The target is serine O-acetyltransferase from Segatella copri: MYKNQFGPGLYIMHYGTIVVNPLCRIGINCNINADVNIGMGGSIIGNDCYISPGVKIVKPVHIGNHVVIGANAVVTKDIPDDCMVVGIPAKIIKRFDHNIQQWVKV

The starting binder is a nanobody, numbered sequentially along its chain: QVQLVESGGGSVQPGGSLRLSCVVSGYTISDFQMGWFRQVPGKGLEWVSGIDAGTGDTYYADSVKGRFTISQDNAKNTVYLQMNSLKPEDTAMYYCAAKEIDYETPLGDLYWGKGTQVTVSS

Predicted complex (target, then binder):
Amino acid sequence: MYKNQFGPGLYIMHYGTIVVNPLCRIGINCNINADVNIGMGGSIIGNDCYISPGVKIVKPVHIGNHVVIGANAVVTKDIPDDCMVVGIPAKIIKRFDHNIQQWVKV
Amino acid sequence: QVQLVESGGGSVQPGGSLRLSCVVSGYTISDFQMGWFRQVPGKGLEWVSGIDAGTGDTYYADSVKGRFTISQDNAKNTVYLQMNSLKPEDTAMYYCAAKEIDYETPLGDLYWGKGTQVTVSS
Repeated sequence: MYKNQFGPGLYIMHYGTIVVNPLCRIGINCNINADVNIGMGGSIIGNDCYISPGVKIVKPVHIGNHVVIGANAVVTKDIPDDCMVVGIPAKIIKRFDHNIQQWVKV
Repeated sequence: QVQLVESGGGSVQPGGSLRLSCVVSGYTISDFQMGWFRQVPGKGLEWVSGIDAGTGDTYYADSVKGRFTISQDNAKNTVYLQMNSLKPEDTAMYYCAAKEIDYETPLGDLYWGKGTQVTVSS
């Protein structure tokens, strides 16, 4: 794991197997749960992301800020800011609406 | 309840083919994302392939693209994984998994089968 790969405020909610490719860069205030694999190439993950248990990031992707990735989701594509994704493969199911400060169904 | 039963595993030589089946009971597969994962003992799960059973859209890990084909038969409530040009690196326990998309509670787990062993060796 390279120095400065993670921004400040990283929370590891449960200890377990977490695999992060050394080329990946992860922003500030991210939560990464157990059994997460961030593999293959140089994925970039923004700030304030929540990565649920069992998530597999299987391609080099750009994940924006304020993203929630549901349990056991398989990430194969870039995820824009303010998205909640779930599934195998992950699909956007909600977006955060800053006008009302709520997650809303897409 | 939802049950997933895999079959079709076995031993083959490199370059061989196998077809895995996953028979689902309890629910209709068209409401689910279906997929295959694999695991070598002592290592983490690796996603292999997925299908949106409602739309028929298919997805593959780079390591299997061009060699494996996922498909479905809605009448039999079954998902298949056709595995061609098998390599020793494909040796693993293969698990069928299902995810029902719940827009209200996105953090739910997968339903899992018990697995079927695939061994590729000379």

Every structure and binding effect described here is computed, not measured.

The first mutant is Q33Y/L110N, and the predicted bottom line is much poorer binding. In the parent, the starting nanobody, Q33 of CDR1 lies against target G87 and I88 and hydrogen-bonds to the backbone of I88 and P89, while L110 of CDR3 rests on target N72 and I88. The mutant cannot be placed reliably. A bulky ring may not reproduce the glutamine's bonds, and asparagine is a poor hydrophobic partner for I88.

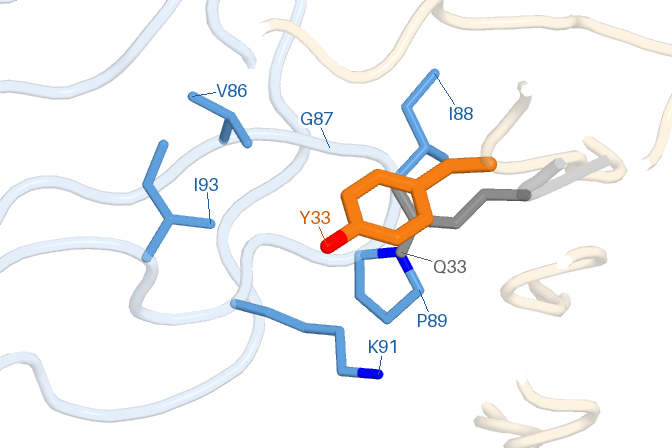
Q33Y beside target G87, I88 and P89, with the old side chain gray, the new one orange and target residues blue. In every panel, a dashed line is a polar contact in that particular model; the text follows the consensus of the predictions, so the two can differ.

Were the binder to take on Q33D/P106G/D109R, the predicted result would be a large loss of binding. Besides shortening Q33, this removes two CDR3 side chains: P106, which sits on target M84 and I93, and D109, which hydrogen-bonds to target N72. No convincing complex emerges. Glycine offers no packing surface and probably loosens the loop.

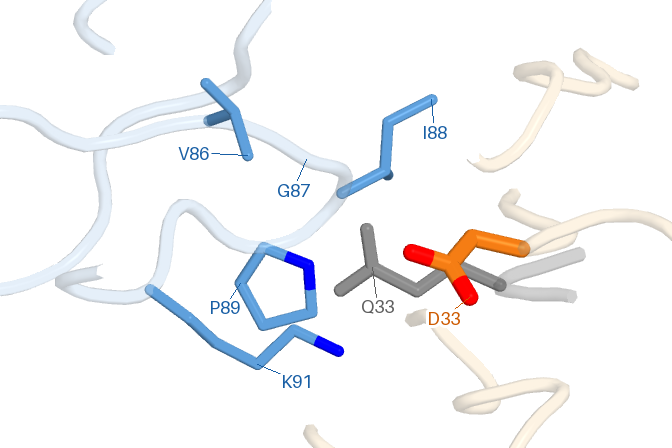
Q33D near target G87, I88, P89 and K91.

In the presence of D102Q/Y103F/L110P, modelled binding appears greatly diminished, with no dependable pose. In the parent's CDR3, D102 only grazes target I93, whereas Y103 leans on target I93 and K105 and makes a backbone hydrogen bond to K94. Phenylalanine keeps the ring, so I would first suspect proline, which constrains the backbone and removes the leucine from target N72 and I88.

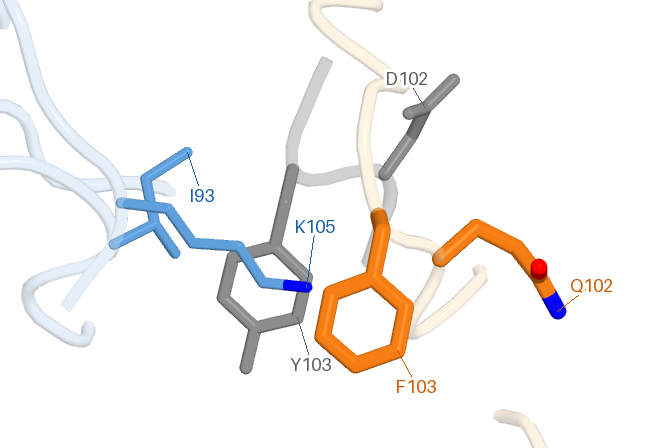
Y103F and D102Q near target I93 and K105, with the mutant laid onto the parent's pose.

For Q33D/D57S/Y103E, the computed verdict is far weaker binding. Binder D57, in CDR2, has no lasting contact to lose, but the other replacements put carboxylates at two packing positions. Target K91 and K105 might seem to invite acids, yet the binding mode is left unresolved.

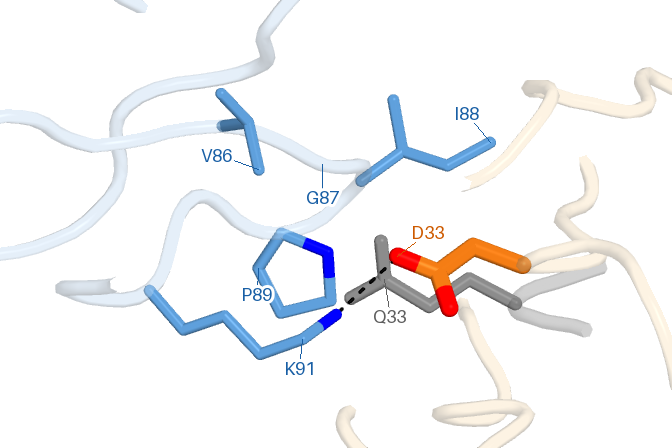
Q33D alongside target V86 through P89 and K91.

With Q33D/Y103E/L107R, the binder would be expected to lose much of its binding. The same two acids now come with an arginine in CDR3, where L107 brushes target S52, G70 and A71. Again the placement is uncertain, and the shared pair could account for that without the arginine.

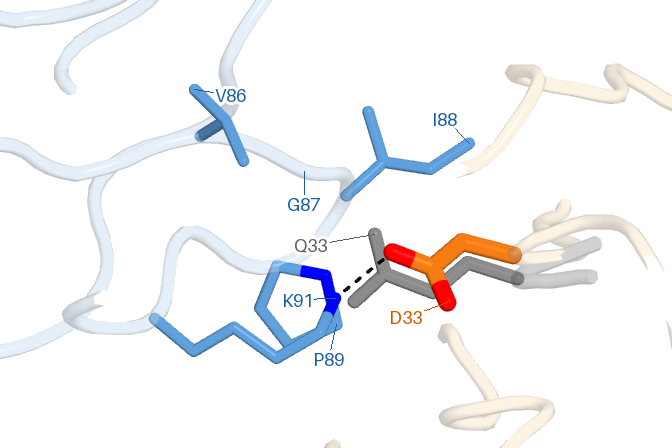
Q33D with target G87, I88, P89 and K91.

Given G35N/G50S, predicted binding appears sharply reduced. Both binder glycines, in CDR1 and CDR2 respectively, lie just within reach of target I88. The mutant has no trustworthy pose, so I can only infer that the absence of side chains here leaves room for that isoleucine, which polar additions would crowd.

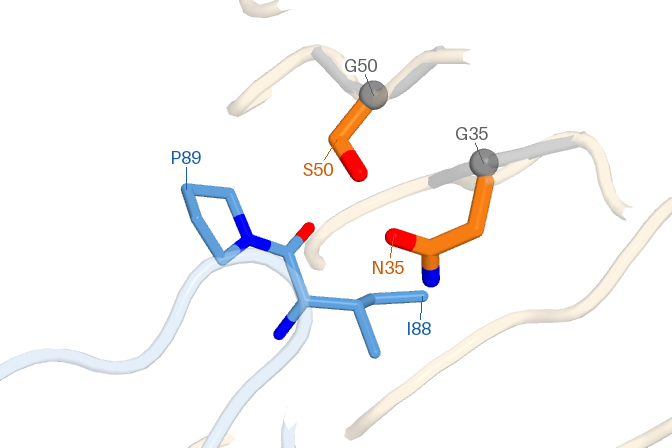
G35N and G50S near target I88 and P89, with the mutant superposed on the parent's pose.

The bottom line on Q33D/P106I/D109K is much poorer predicted binding, with no settled orientation. Isoleucine is a chemically reasonable substitute for proline against target M84 and I93. It arrives, however, with changes to both the glutamine that bonds to the target backbone and the aspartate that bonds to N72, so its own effect is hidden.

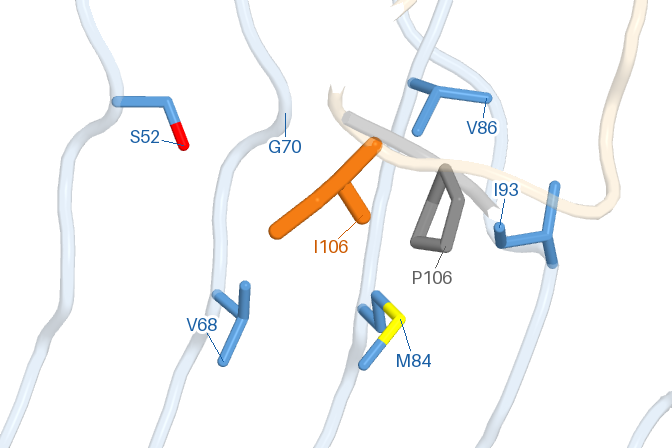
P106I among target V68, M84, V86 and I93.

Were the binder to carry just Q33D/D109R, a large loss of binding would still be predicted. The model finds no clear docking even with binder P106 intact. Aspartate is shorter than glutamine and cannot donate a hydrogen bond to a backbone carbonyl, while arginine reverses the charge beside target N72. Either could be responsible.

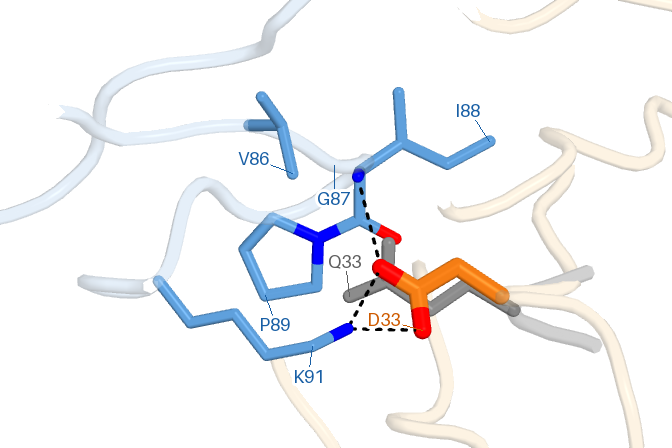
Q33D next to target I88, P89 and K91.

With G35R/G50F/L107Y in place, computed binding appears far weaker. Three light contacts, from the two glycines to target I88 and from L107 to target S52, G70 and A71, give way to large side chains, and no credible arrangement results. Crowding is my guess, since a light contact need not mean spare room.

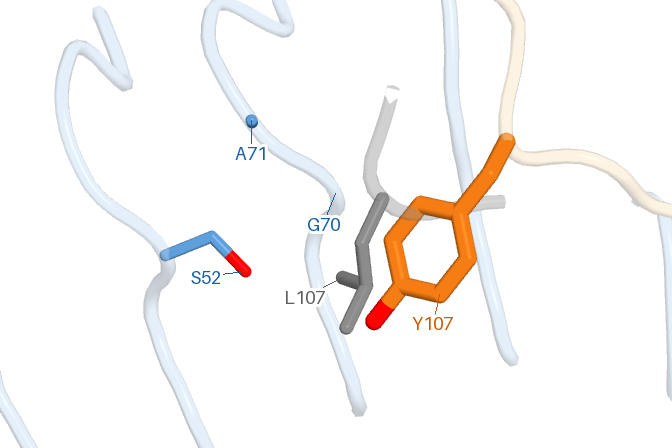
L107Y near target S52, G70 and A71, with the mutant overlaid on the parent's pose.

For G35L/Y103H, the prediction is much poorer binding, and the complex is ill defined. Leucine should suit target I88 chemically, which suggests that size matters more than polarity at binder position 35. But histidine also gives target I93 and K105 a smaller, more polar ring than Y103 does, so the blame cannot be assigned.

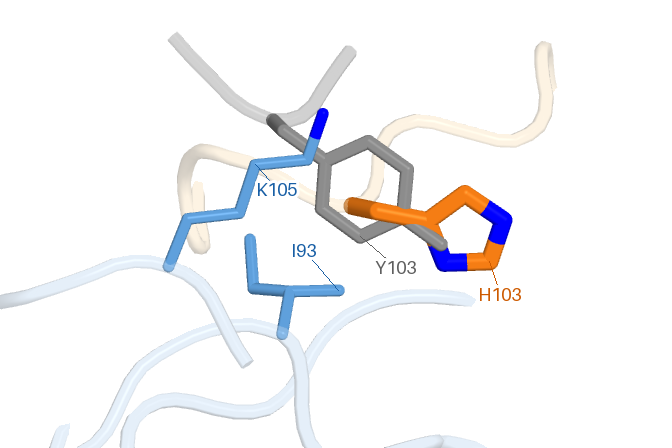
Y103H near target I93 and K105, with the mutant set onto the parent's pose.

Were the binder to adopt D31N/P106I/L107D, the predicted result would be an improvement in binding. Where P106 meets target M84 and I93, I106 settles against V68, M84 and V86 and makes a main-chain hydrogen bond with A71. Unlike proline, isoleucine has a backbone NH to offer, and its branched side chain suits this hydrophobic strand surface. Binder position 31 in CDR1 stays out of steady contact, and D107 gives up the leucine's light touches.

The rest of CDR3 adjusts too: E104 gains a salt bridge to target K105 and G108 a backbone hydrogen bond to target N72, while Y103 loses its bond to target K94. I106 is the likeliest contributor, though it is not tested alone. All three replacements are carried forward in the new parent.

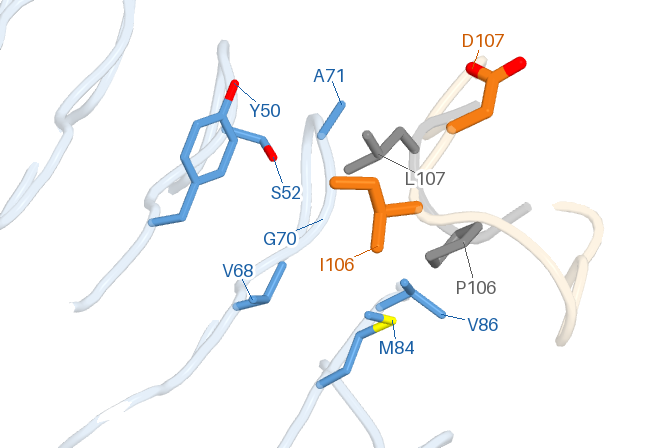
P106I and L107D near target S52, V68, G70, A71, M84 and V86.

In the presence of T105L/I106K, predicted binding appears diminished. Binder T105 only skims target V86 and I93, and L105 now reaches V68 and M84, but K106 keeps none of the isoleucine's contacts. The E104 salt bridge and the G108 hydrogen bond also go. The loop seems to shift so that leucine covers the hydrophobic patch in place of the charged lysine, an incomplete substitute.

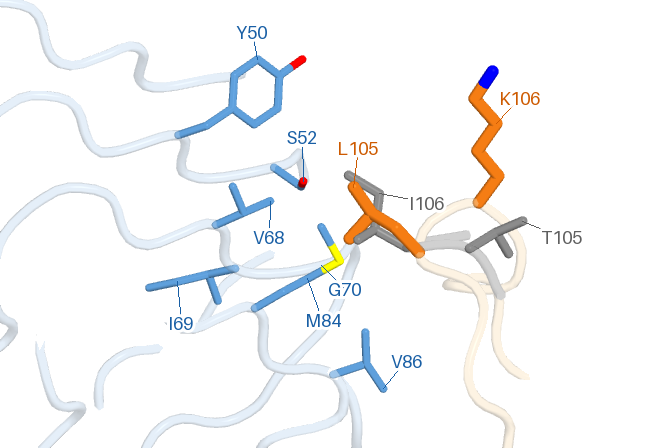
I106K and T105L near target V68, G70, M84 and V86.

The computed bottom line on Y59V/K99M/I106L is much poorer binding. In the parent, Y59 of CDR2 lies against target P89, K99 of CDR3 against target I88, and I106 on the strand patch. All three replacements are hydrophobic, yet the mutant cannot be positioned with any assurance. Shape may matter here, since valine lacks the ring that covers P89 and leucine branches differently from isoleucine.

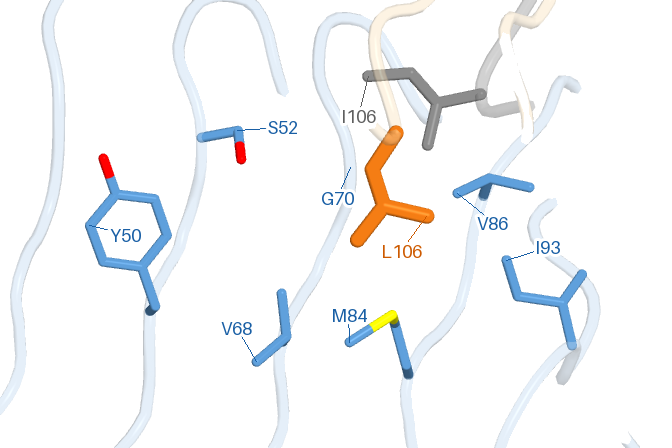
I106L among target V68, G70, M84 and V86.

Should the binder take on Q33D/G108S, a large loss of binding is expected, and no firm pose is found. Serine could restrict the backbone through which G108 bonds to target N72. Still, every mutant containing Q33D has fared badly whatever its companions, which points toward the glutamine's hold on target I88 and P89 without isolating it.

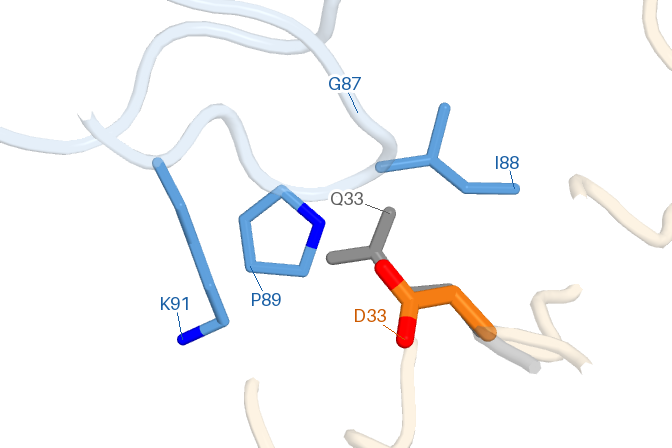
Q33D near target G87, I88, P89 and K91, with the mutant mapped onto the parent's pose.

With E104N/T105A, modelled binding appears enhanced. Binder E104 gives up its salt bridge to target K105 and a backbone bond to K94, and N104 instead lies against target I93. A105 retains only a glancing contact with target V86. Elsewhere, framework W47 loses target T76, Y103 loses I93, and I106 now rests on G70 and M84 rather than V68 and V86. Smaller side chains may let the loop sit more comfortably, but the contacts do not really explain the gain. Both replacements are kept, and this mutant becomes the parent.

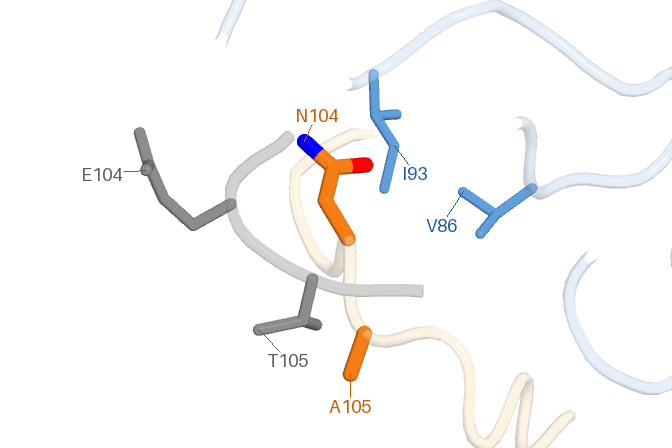
E104N and T105A near target V86 and I93, with the old binder laid onto the new pose.

For A97L/N104Q, the predicted outcome is far poorer binding, with no reliable placement. A97, at the base of CDR3, is another small residue just touching target I88, and leucine may overfill that space. Glutamine also lengthens the side chain that meets target I93.

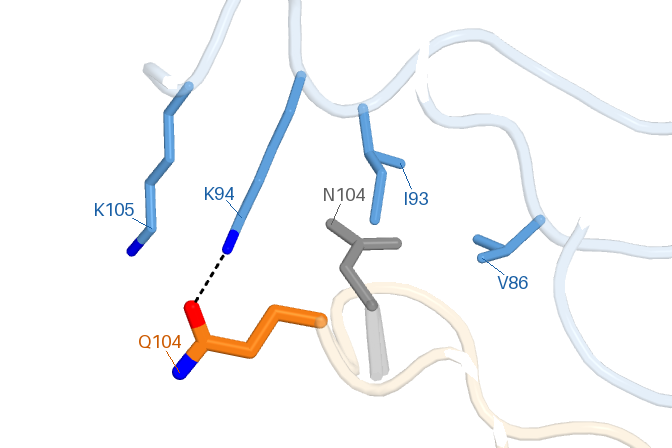
N104Q near target V86, I93, K94 and K105.

Were the binder to acquire A97V/I106Y, the computed result would be a large loss of binding. Here there is a pose to inspect. V97 presses more fully against target I88, Y106 lies on target V68 and M84, and W47 regains target T76. However, the main-chain bond to target A71 disappears, as does the contact of N104 with target I93. The added bulk may lift the loop out of its seat, at a cost that extra packing does not repay.

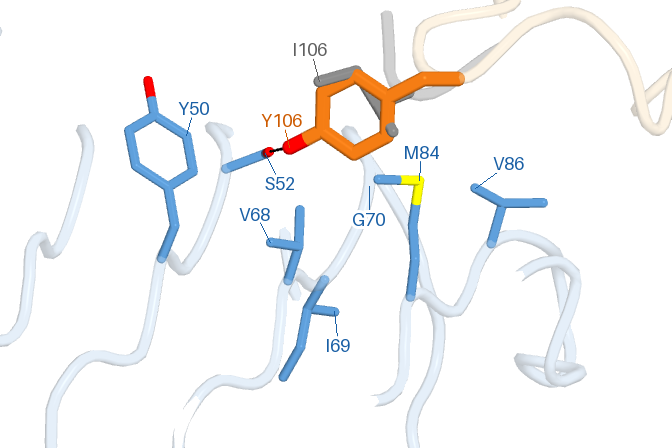
I106Y near target V68, G70, M84 and V86.

In the presence of K99L/A105T/G108M, predicted binding appears greatly diminished. L99 touches target G87 and I88 just as the lysine does, and T105 loses the alanine's slight contact with target V86. Where G108 merely brushes target A71 and N72, M108 reaches V86 and makes a backbone bond to N72. The pose shifts, with W47 recovering target T76 and Y103 displacing N104 on target I93. The contacts look respectable, so the shift itself, perhaps forced by methionine, is my tentative explanation.

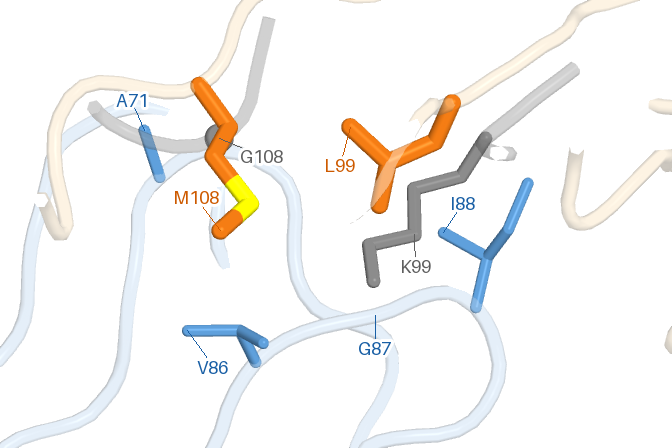
K99L and G108M near target A71, V86, G87 and I88.

The bottom line on A97P/L110R is much poorer predicted binding, and the docking is indeterminate. Proline probably distorts the strand leading into CDR3, close to target I88, while arginine puts a long, charged side chain where L110 rests on target N72.

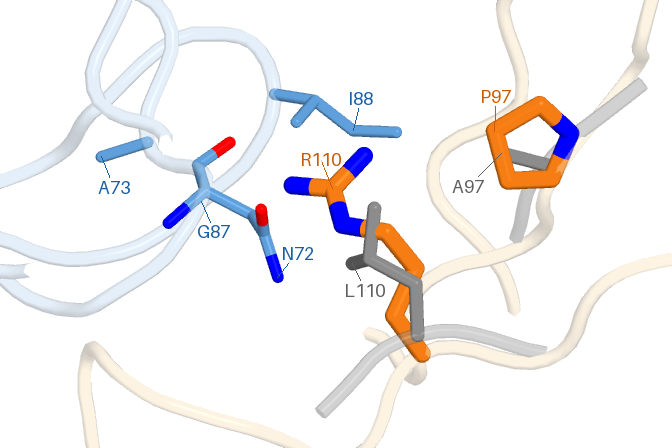
L110R and A97P near target N72, A73, G87 and I88, with the mutant laid over the parent's pose.

The best design overall is therefore D31N/E104N/T105A/P106I/L107D. It is predicted to bind far better than the starting nanobody, although its modelled interface is only moderately confident: QVQLVESGGGSVQPGGSLRLSCVVSGYTISNFQMGWFRQVPGKGLEWVSGIDAGTGDTYYADSVKGRFTISQDNAKNTVYLQMNSLKPEDTAMYYCAAKEIDYNAIDGDLYWGKGTQVTVSS

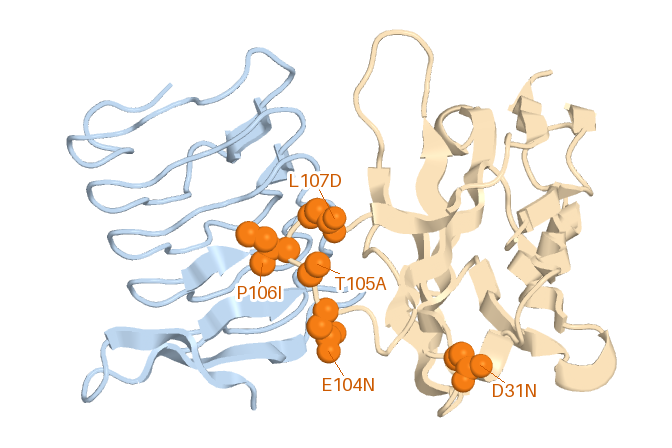
The whole final complex, with the target pale blue, the binder pale orange and side chains that differ from the start as orange spheres.

The predictions favor a binder that closely surrounds the target's G87–P89 loop. Binder Q33 supplies a neutral amide for its backbone, Y59 a ring for P89, and F37 and K99 packing for I88, with small residues at 35, 50 and 97 apparently leaving that isoleucine room. Framework F37 and W47 cover target V74, W47 also covers V58, and L45 makes a backbone bond to K56. Binder D52 and D62 pair with target K91 and K59, although binder K65 puts a like charge near the latter. Of these framework and acidic positions, none is varied, so their support is structural only.

In CDR3, the predictions favor isoleucine at 106, lying on target G70 and M84 and bonding through its main chain to A71. It goes with a compact asparagine at 104 against target I93, alanine at 105, glycine at 108 and leucine at 110 against target N72. They disfavor mutants with an acid or a ring at 33, added bulk around target I88, lysine or tyrosine at 106, or polar residues or proline at 110. Because the replacements all come in groups, these preferences are inferences, but together they suggest that preserving the seat of CDR3 matters more than adding contacts.